# Binding an arginine-rich edge of an SRPBCC domain

How does a small protein grip a surface that mixes positive charge, exposed backbone and hydrophobic side chains? Our target, a ligand-binding SRPBCC domain-containing protein from Micrococcales, presents all three: a β-strand edge lies beside a partly nonpolar helix, with arginines around both. A binder must cover that surface while compensating the polar groups it takes away from water.

Target sequence: MTRHRGPAWRRSLAARLRAPRIRVKILLDCDSDSAWRALHDPTVAAQLYAPILRMAPVRGALPETFVSGTRLLVRIRLLGVVPLGRQLIVIEDATPGELGPAHRTMRDIGHPVSGPLALLRGWHHEMTVQSDAHGRTIWLDELTVAGGAALIGAPVLWVTWRWRGRRLRSLARYWGDPAPEPQPRSTPRREHTTR

Starting minibinder, 86 residues: DDFDDFSDFDDDDFEKLTFNGDDSDKEAIIKGAGSADSFDIDIFIGDDDTVTVKIKLKDSDGDSQSVPMDQSAASAAILLAFLKLA

Structure prediction before any mutation:
């Protein structure tokens, strides 16, 4: 058994733990163009959190699409009833090719502005889509937060981001063809029908 | 990625944490999370909806250490680590 210099190294590392980073890598059953369009759809963003977190614009309606430079203030409610505060969403698309060929990245560089959410600071949310070798999508989703409450908020963020990952898998099947396949047949089926 | 390799999450440097899914493993993750320079939670969701979680502990030298575990163990360890640090 090799002893670390026990307390000293533990204290040093513990003092340096600043903010958790949550990364999700998901294989989606859709092409990356469909995933990219869905990523820029504020309705999809709302669907990813539902029903656990509900977001609504503070003023007006959700824009039809996110574009680089979008600034959107939303109200967040837990289960639709418990106000968690307001979040400023600030959208920035990464320069094409910045992270390598075929990588497309959208960032939310906004931050929580009020309520319990505001205890989570240093908000940086980065979402990347790319094609795999089979024409499906690899979705990379990274959240970095900081601030004194990040340690308390991290379990909630872990659960929320795991939920988002599950929702992404479930929703992506409806964004386009789930997988490349031969031309689908529209011929009436002679087997039993469940329409 | 090769076969099922998401290369940005590969790491040859692995901290020797003993893991068997019991209370001692959860305690080891809790202590590791409290002592690391950064604490990453990497979640992989493949084409059969299988969820794999890696908890990455990075020291000040930038070395990454990964502790793979199933989703249930990861959820328990993460929750306990943050509750104890809070």
């Amino acid at each position: 058994m090799t002893r670390h210099r026990g307390p000293a190294w533990r204290r040093s590392l513990a003092a340096r733990l600043r903010a958790p980073r949550i990364r999700v890598k998901i294989l989606l059953d859709c092409d990356s163009d469909s995933a990219w369009r869905a990523l820029h759809d504020p309705t999809v963003a709302a669907q990813l959190y539902a029903p656990i977190l509900r977001m609504a614009p503070v003023r007006g309606a959700l824009p039809e699409t996110f574009v680089s430079g979008t600034r959107l203030l939303v109200r967040i409610r837990l289960l639709g009833v418990v106000p968690l505060g307001r979040q400023l969403i600030v959208i920035e698309d990464a320069t094409p090719g910045e992270l390598g060929p075929a990588h497309r990245t959208m960032r939310d560089i906004g931050h929580p502005v009020s309520g319990p959410l505001a205890l989570l600071r240093g908000w940086h949310h980065e979402m990347t889509v790319q094609s795999d070798a089979h024409g499906r999508t690899i979705w990379l989703d990274e959240l970095t937060v900081a601030g004194g409450a990040a340690l308390i908020g991290a379990p909630v963020l872990w659960v929320t981001w795991r939920w988002r990952g599950r929702r992404l898998r479930s929703l992506a099947r409806y964004w386009g063809d789930p997988a490349p396949e031969p031309q689908p047949r529209s011929t009436p089926r002679r087997e039993h029908t469940t329409r | 990625d090769d076969f099922d390799d998401f290369s940005d999450f590969d790491d040859d440097d692995f901290e020797k944490l003993t893991f068997n899914g019991d209370d001692s493993d959860k305690e080891a993750i809790i202590k590791g999370a409290g002592s690391a320079d950064s604490f990453d939670i990497d979640i992989f969701i493949g084409d059969d909806d299988t969820v794999t979680v890696k908890i990455k502990l990075k020291d000040s030298d930038g070395d990454s250490q990964s502790v793979p575990m199933d989703q249930s163990a990861a959820s328990a360890a993460i929750l306990l680590a943050f509750l104890k640090l809070a």

All structures and binding outcomes here come from computation, not measurement. Initially, the binder's strand 1 pairs with the target's edge from Arg21 to Leu27, while its helix 4 lies against the target helix carrying Trp158. Each candidate is made from, and compared with, the parent sequence, meaning the best design so far.

## The paired strand and the helix beside it

Binding is first evaluated for D11M/D37T/I43G, which is predicted neither to help nor to hurt. Binder position 11 makes no steady contact, and Thr37 gives up the aspartate's salt bridge to target Arg16. Gly43 loses the isoleucine's packing against target Val24, Trp158 and Arg162 but keeps the backbone hydrogen bonds. The pose shifts and binder Ile45 reaches Val24, perhaps compensating. The parent sequence stays.

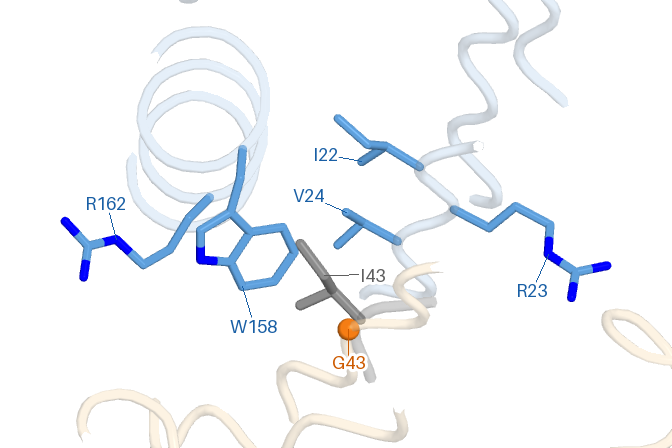
I43G near target Ile22, Arg23, Val24, Trp158 and Arg162, with the old side chain gray, the new one orange and target residues blue. Each close-up shows one of several predicted models, with close polar atoms joined by dashes; the text follows the consensus of the predictions, so the two can differ.

In the D37T/K58T/L85M variant, the modelled interaction is strengthened. Binder Thr37 trades the salt bridge for light contact with target Arg16 through Ala19, position 58 stays off the interface, and Met85 meets target Leu151 as leucine did. In the shifted pose, binder Asp8 and Asp11 pair with target Arg23 and Lys25, and binder Lys56 no longer sits close to Arg23. Better charge matching may explain the gain, though no single mutation can be credited. All three carry forward.

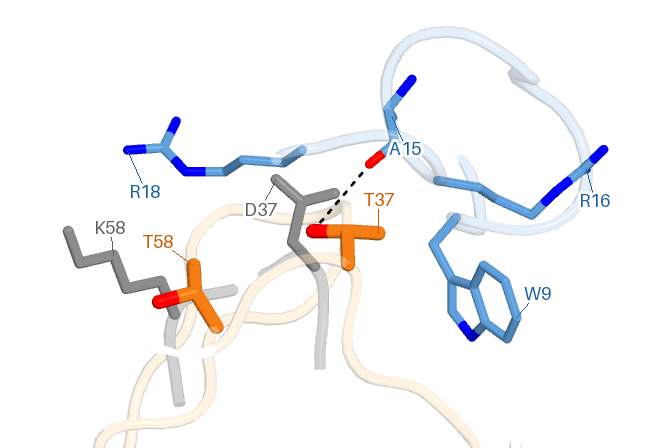
D37T/K58T, with the old binder laid onto the new pose and target Trp9, Ala15, Arg16 and Arg18 drawn.

Bearing D47E/Q71D/F82S, the binder is predicted to bind more strongly. Its Glu47 retains the salt bridge to target Arg136. Asp71 turns a neutral hydrogen bond with target Arg162 into a salt bridge, a plausible benefit on so basic a surface. Ser82 exchanges aromatic packing against target Ile152 and Pro155 for a hydrogen bond to the backbone of Leu151. The three enter the parent sequence together, their separate contributions unknown.

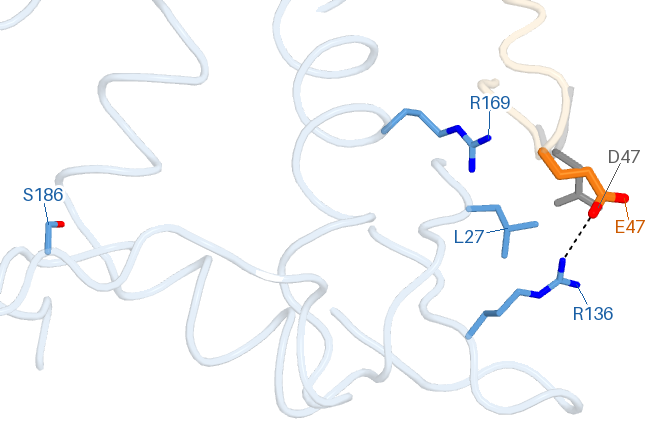
D47E with target Leu27, Arg136, Arg169 and Ser186.

Following I41L/F44I, predicted binding is reduced. Binder Leu41 keeps the strand pairing and the contacts with target Ile22 and Trp158, but Ile44 only grazes target Lys25, against which the phenylalanine rested. The pose shifts, and binder Gly46 loses its hydrogen bond to target Arg169. Losing the ring's broad face may matter, as may leucine's weaker preference for strands. Neither mutation is kept.

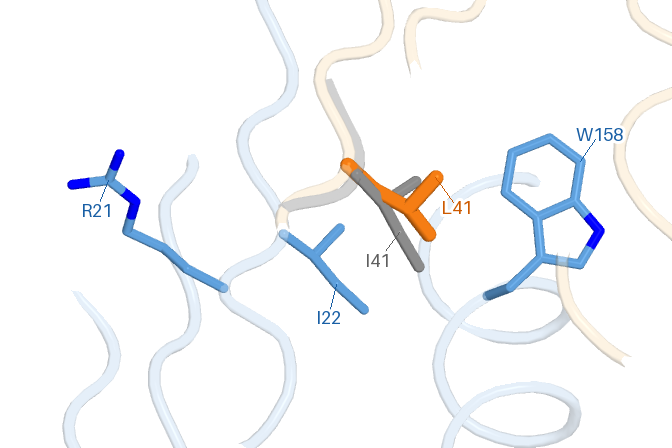
I41L with target Arg21, Ile22 and Trp158.

## Along the binder's strands

Evaluating D8E/D49L/V51W shows that it greatly hurts predicted binding. The candidate cannot be placed reliably, so we reason from the parent sequence. There, binder Asp8 only brushes target Arg23, Asp49 forms salt bridges with target Arg169 and Arg173, and Val51 lies against target Arg166. Leucine cannot pair with those charges, and tryptophan may be too large for the valine's place. The set is dropped.

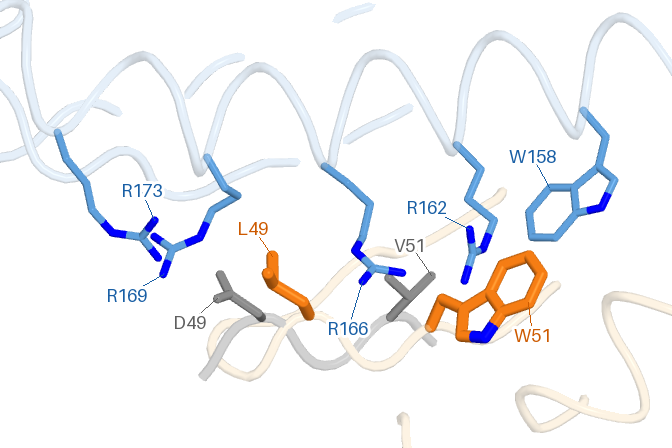
D49L/V51W laid onto the earlier design's pose, with target Trp158, Arg162, Arg166, Arg169 and Arg173.

In the T37L/F39E/D48S variant, the computed interaction is severely weakened, and no dependable complex emerges. In the parent sequence, Thr37 makes a backbone hydrogen bond with target Arg18, Asp48 skims target Arg169, and Phe39 covers target Pro20 and Ala154. A carboxylate on that nonpolar patch would shed water without gaining a partner, making F39E a reasonable suspect. The parent sequence stands.

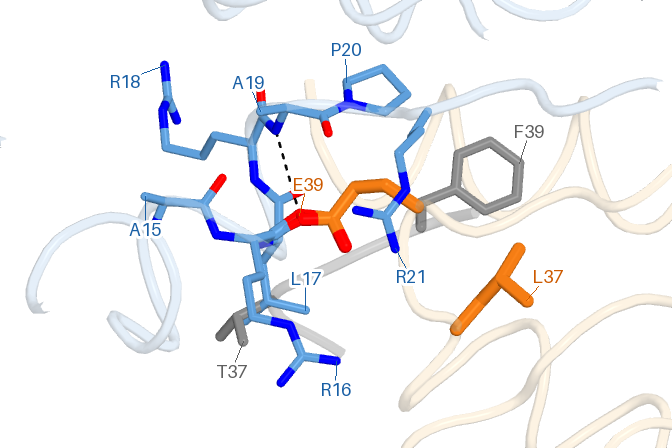
T37L/F39E with the target stretch from Ala15 to Arg21.

With I30L/I43G, the binder is expected to bind more strongly. Its position 30 has no steady target contact. Gly43 keeps the backbone bonds to target Arg23 and Lys25, and binder Ile45 again takes over contact with target Val24. Since I43G also appeared in a neutral candidate, we can infer that this isoleucine side chain is dispensable, but the contacts do not explain the gain. Both mutations carry forward.

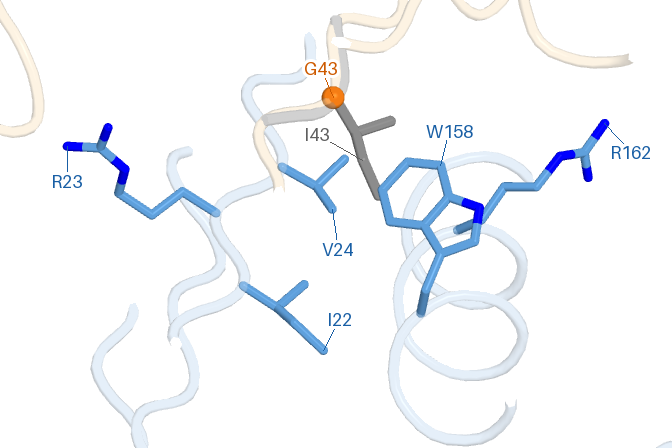
I43G with target Ile22, Arg23, Val24, Trp158 and Arg162.

After E47Q/D61E, modelled binding is essentially unaltered. Binder Gln47 replaces the salt bridge to target Arg136 with a hydrogen bond and retains its backbone bond to target Arg169, while position 61 stays off the interface. A neutral polar partner thus seems sufficient for Arg136. The parent sequence is unchanged.

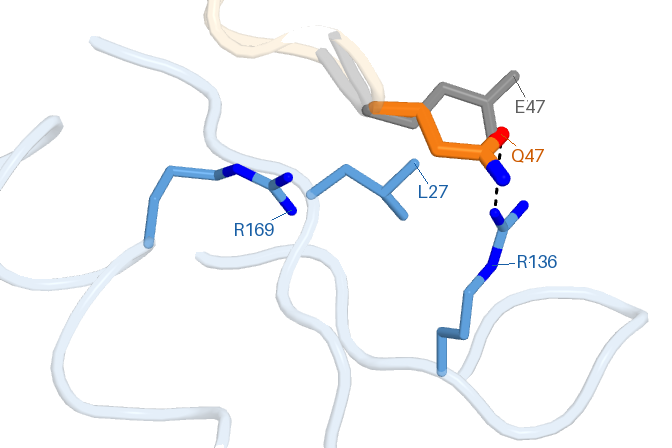
E47Q with target Leu27, Arg136 and Arg169.

## The binder's flanking helices

Binding is evaluated for F3M/G46A/L79I, which makes little predicted difference. Binder position 3 has no steady contact in either model. Ala46 loses the glycine's backbone bond to target Arg169, and Ile79 meets target Pro155 as leucine did. That hydrogen bond appears expendable, and none of the mutations is adopted.

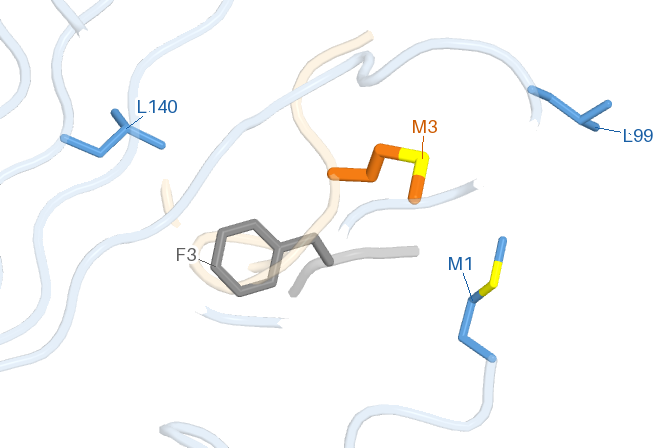
F3M with target Met1, Leu99 and Leu140.

In the D5N/L79S variant, the predicted interaction is preserved. Binder Asn5 loses the aspartate's salt bridges to target Arg21 and Arg23, but also its unfavorable closeness to target Glu142. Ser79 retains only slight contact with target Pro155. The charge effects may offset each other, and Asp5's contacts come and go between models, suggesting a loose attachment. The parent sequence stays.

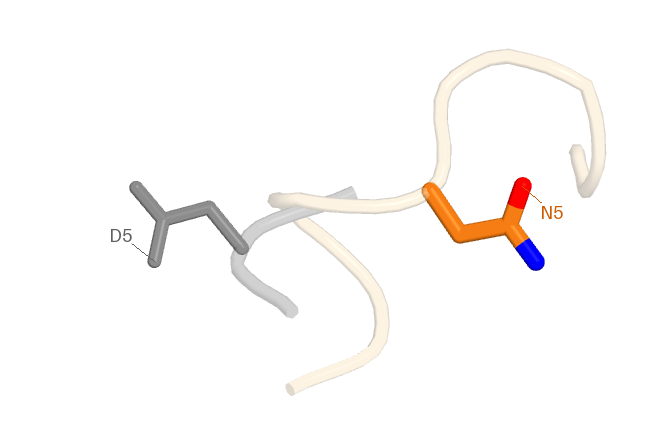
D5N, with the old binder laid onto the new pose and no target residue close enough to draw.

Carrying D4E/A74W, the binder is predicted to bind far less strongly. Its position 4 has no steady contact before or after. Ala74 sits against target Trp158, and the much larger Trp74 also reaches target Pro155, but the pose shifts and binder Ile78 and Ile45 lose contact with target Ala154 and Arg166, respectively. The indole probably disturbs a close fit between the helices. Both mutations are discarded.

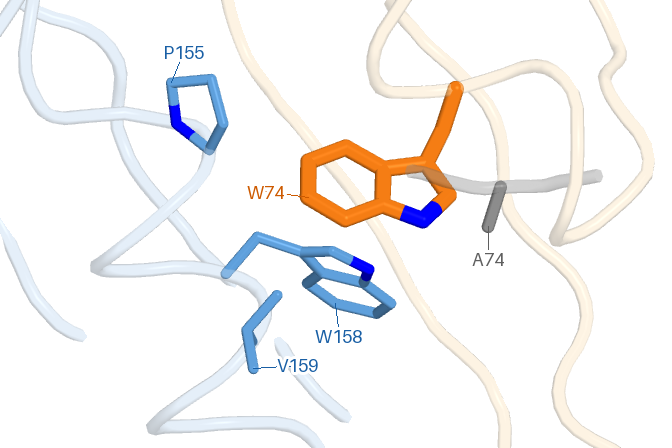
A74W with target Pro155, Trp158 and Val159.

## The nonpolar patch and its charged rim

Following F39I/D61E/D71E, computed binding is about the same. Binder Ile39 keeps its backbone pairing and its contact with target Pro20, though it no longer reaches target Leu151. Glu61 stays off the interface, and the longer Glu71 pairs with target Arg166 as well as Arg162. Positions 39 and 71 seem to tolerate changes of shape that preserve their chemistry. The parent sequence is retained.

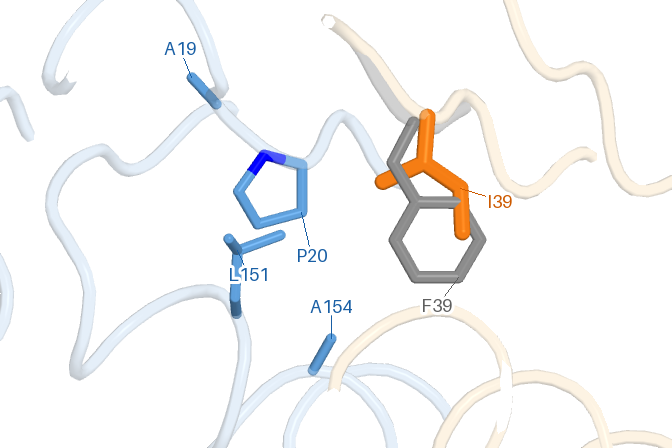
F39I with target Ala19, Pro20, Leu151 and Ala154.

Binding is evaluated for A28K/D48G, which is predicted to help. Binder position 28 has no steady contact, and position 48 only brushes target Arg169 before and after. Elsewhere, binder Asp40 gains a salt bridge to target Arg23, while binder Gly46 and Glu47 lose their backbone bonds to Arg169. Glycine may ease the turn between the binder's strands, but the contacts offer no clear explanation. Both mutations join the parent sequence.

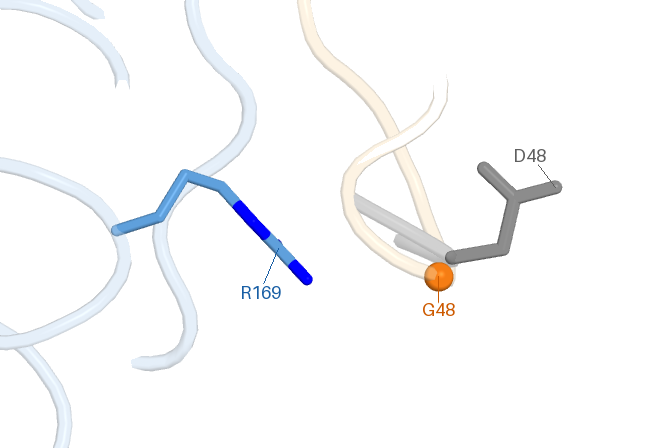
D48G with target Arg169.

In the F6E/F39E/D42W variant, the modelled interaction is greatly weakened, leaving no trustworthy placement. In the parent sequence, Phe6 rests on target Lys25, Phe39 covers target Pro20 and Leu151, and Asp42 pairs with target Arg23. Both candidates containing Glu39 fare badly while Ile39 is tolerated, which suggests a need for nonpolar character there, although F39E is never tested alone. Nothing carries forward.

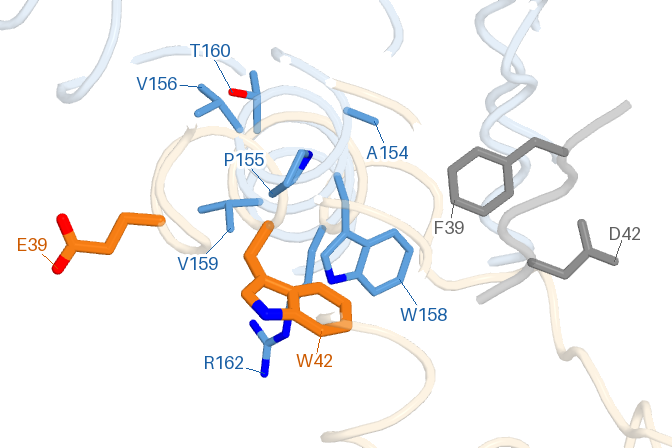
F39E/D42W laid onto the earlier design's pose, with target residues including Ala154, Pro155, Trp158 and Arg162.

Bearing G43P/D71N/L79V, the binder is expected to bind much less strongly, and its position on the target becomes uncertain. Isoleucine and glycine at binder position 43 both pair with the backbone of target Arg23 and Lys25. Proline lacks an amide hydrogen and probably interrupts that pairing. Asn71 also removes the charge facing target Arg162, and Val79 shortens the side chain facing target Pro155, so the blame may be shared. The parent sequence stands.

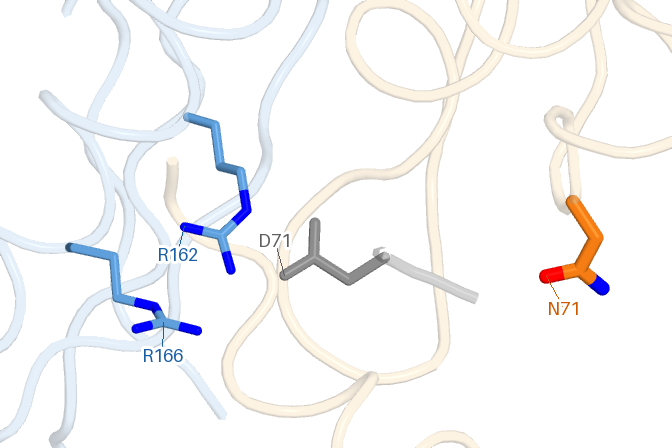
D71N laid onto the earlier design's pose, with target Arg162 and Arg166.

Following D5M/F9V/I78M, predicted binding is sharply reduced. Binder Met5 grazes target Lys25 where aspartate had no steady contact, and Val9 touches that lysine as phenylalanine did. Met78 keeps the isoleucine's contacts with target Ala154, Pro155 and Trp158. These similar contacts do not account for so large a loss, though reduced negative charge or methionine's flexibility could contribute. The mutations are not kept.

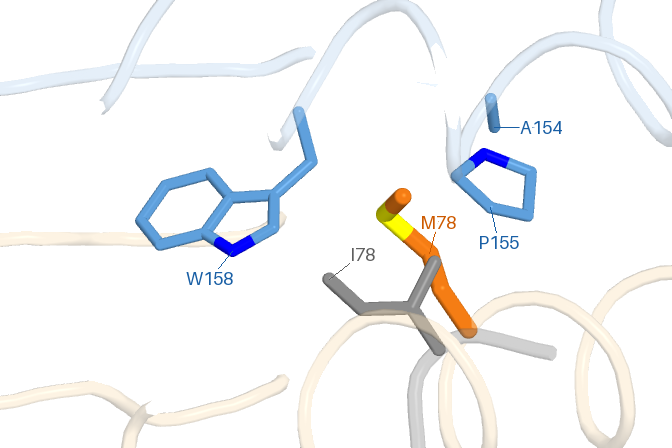
I78M with target Ala154, Pro155 and Trp158.

## The interface as a whole

The best design overall is the A28K/D48G candidate, which differs from the start by A28K/I30L/D37T/I43G/D47E/D48G/K58T/Q71D/F82S/L85M. Its predicted binding is far better than the starting design's, and its interface is modelled with confidence.

Final sequence: DDFDDFSDFDDDDFEKLTFNGDDSDKEKILKGAGSATSFDIDGFIGEGDTVTVKIKLTDSDGDSQSVPMDDSAASAAILLASLKMA

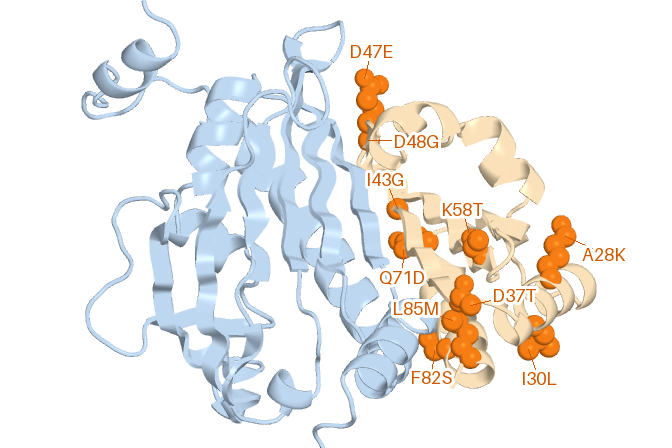
The whole final complex, with the target pale blue, the binder pale orange and side chains that differ from the start as orange spheres.

The predictions favor a binder whose positions 39, 41, 43 and 45 pair their backbones with the target's edge from Arg21 to Leu27. Nonpolar side chains suit this strand: phenylalanine or isoleucine at 39, with Ile41, Phe44 and Ile45 retained. Glycine is enough at 43. On the binder's helix 4, the favored design sets a small Ala74 and a hydrophobic Ile78 against target Trp158, while position 79 is more permissive.

Around this core, the predictions favor acidic binder residues facing the target's arginines: Asp40 and Asp42 toward Arg21 and Arg23, Asp49 toward Arg169, and aspartate or glutamate at 71 toward Arg162. Binder position 47 can be acidic or neutral and polar. With the caution that every mutation came in a group, the predictions argue against glutamate at 39, proline in the paired strand, bulky residues at 51 or 74, hydrophobic replacements for Asp42 or Asp49, and the combinations I41L/F44I and D5M/F9V/I78M.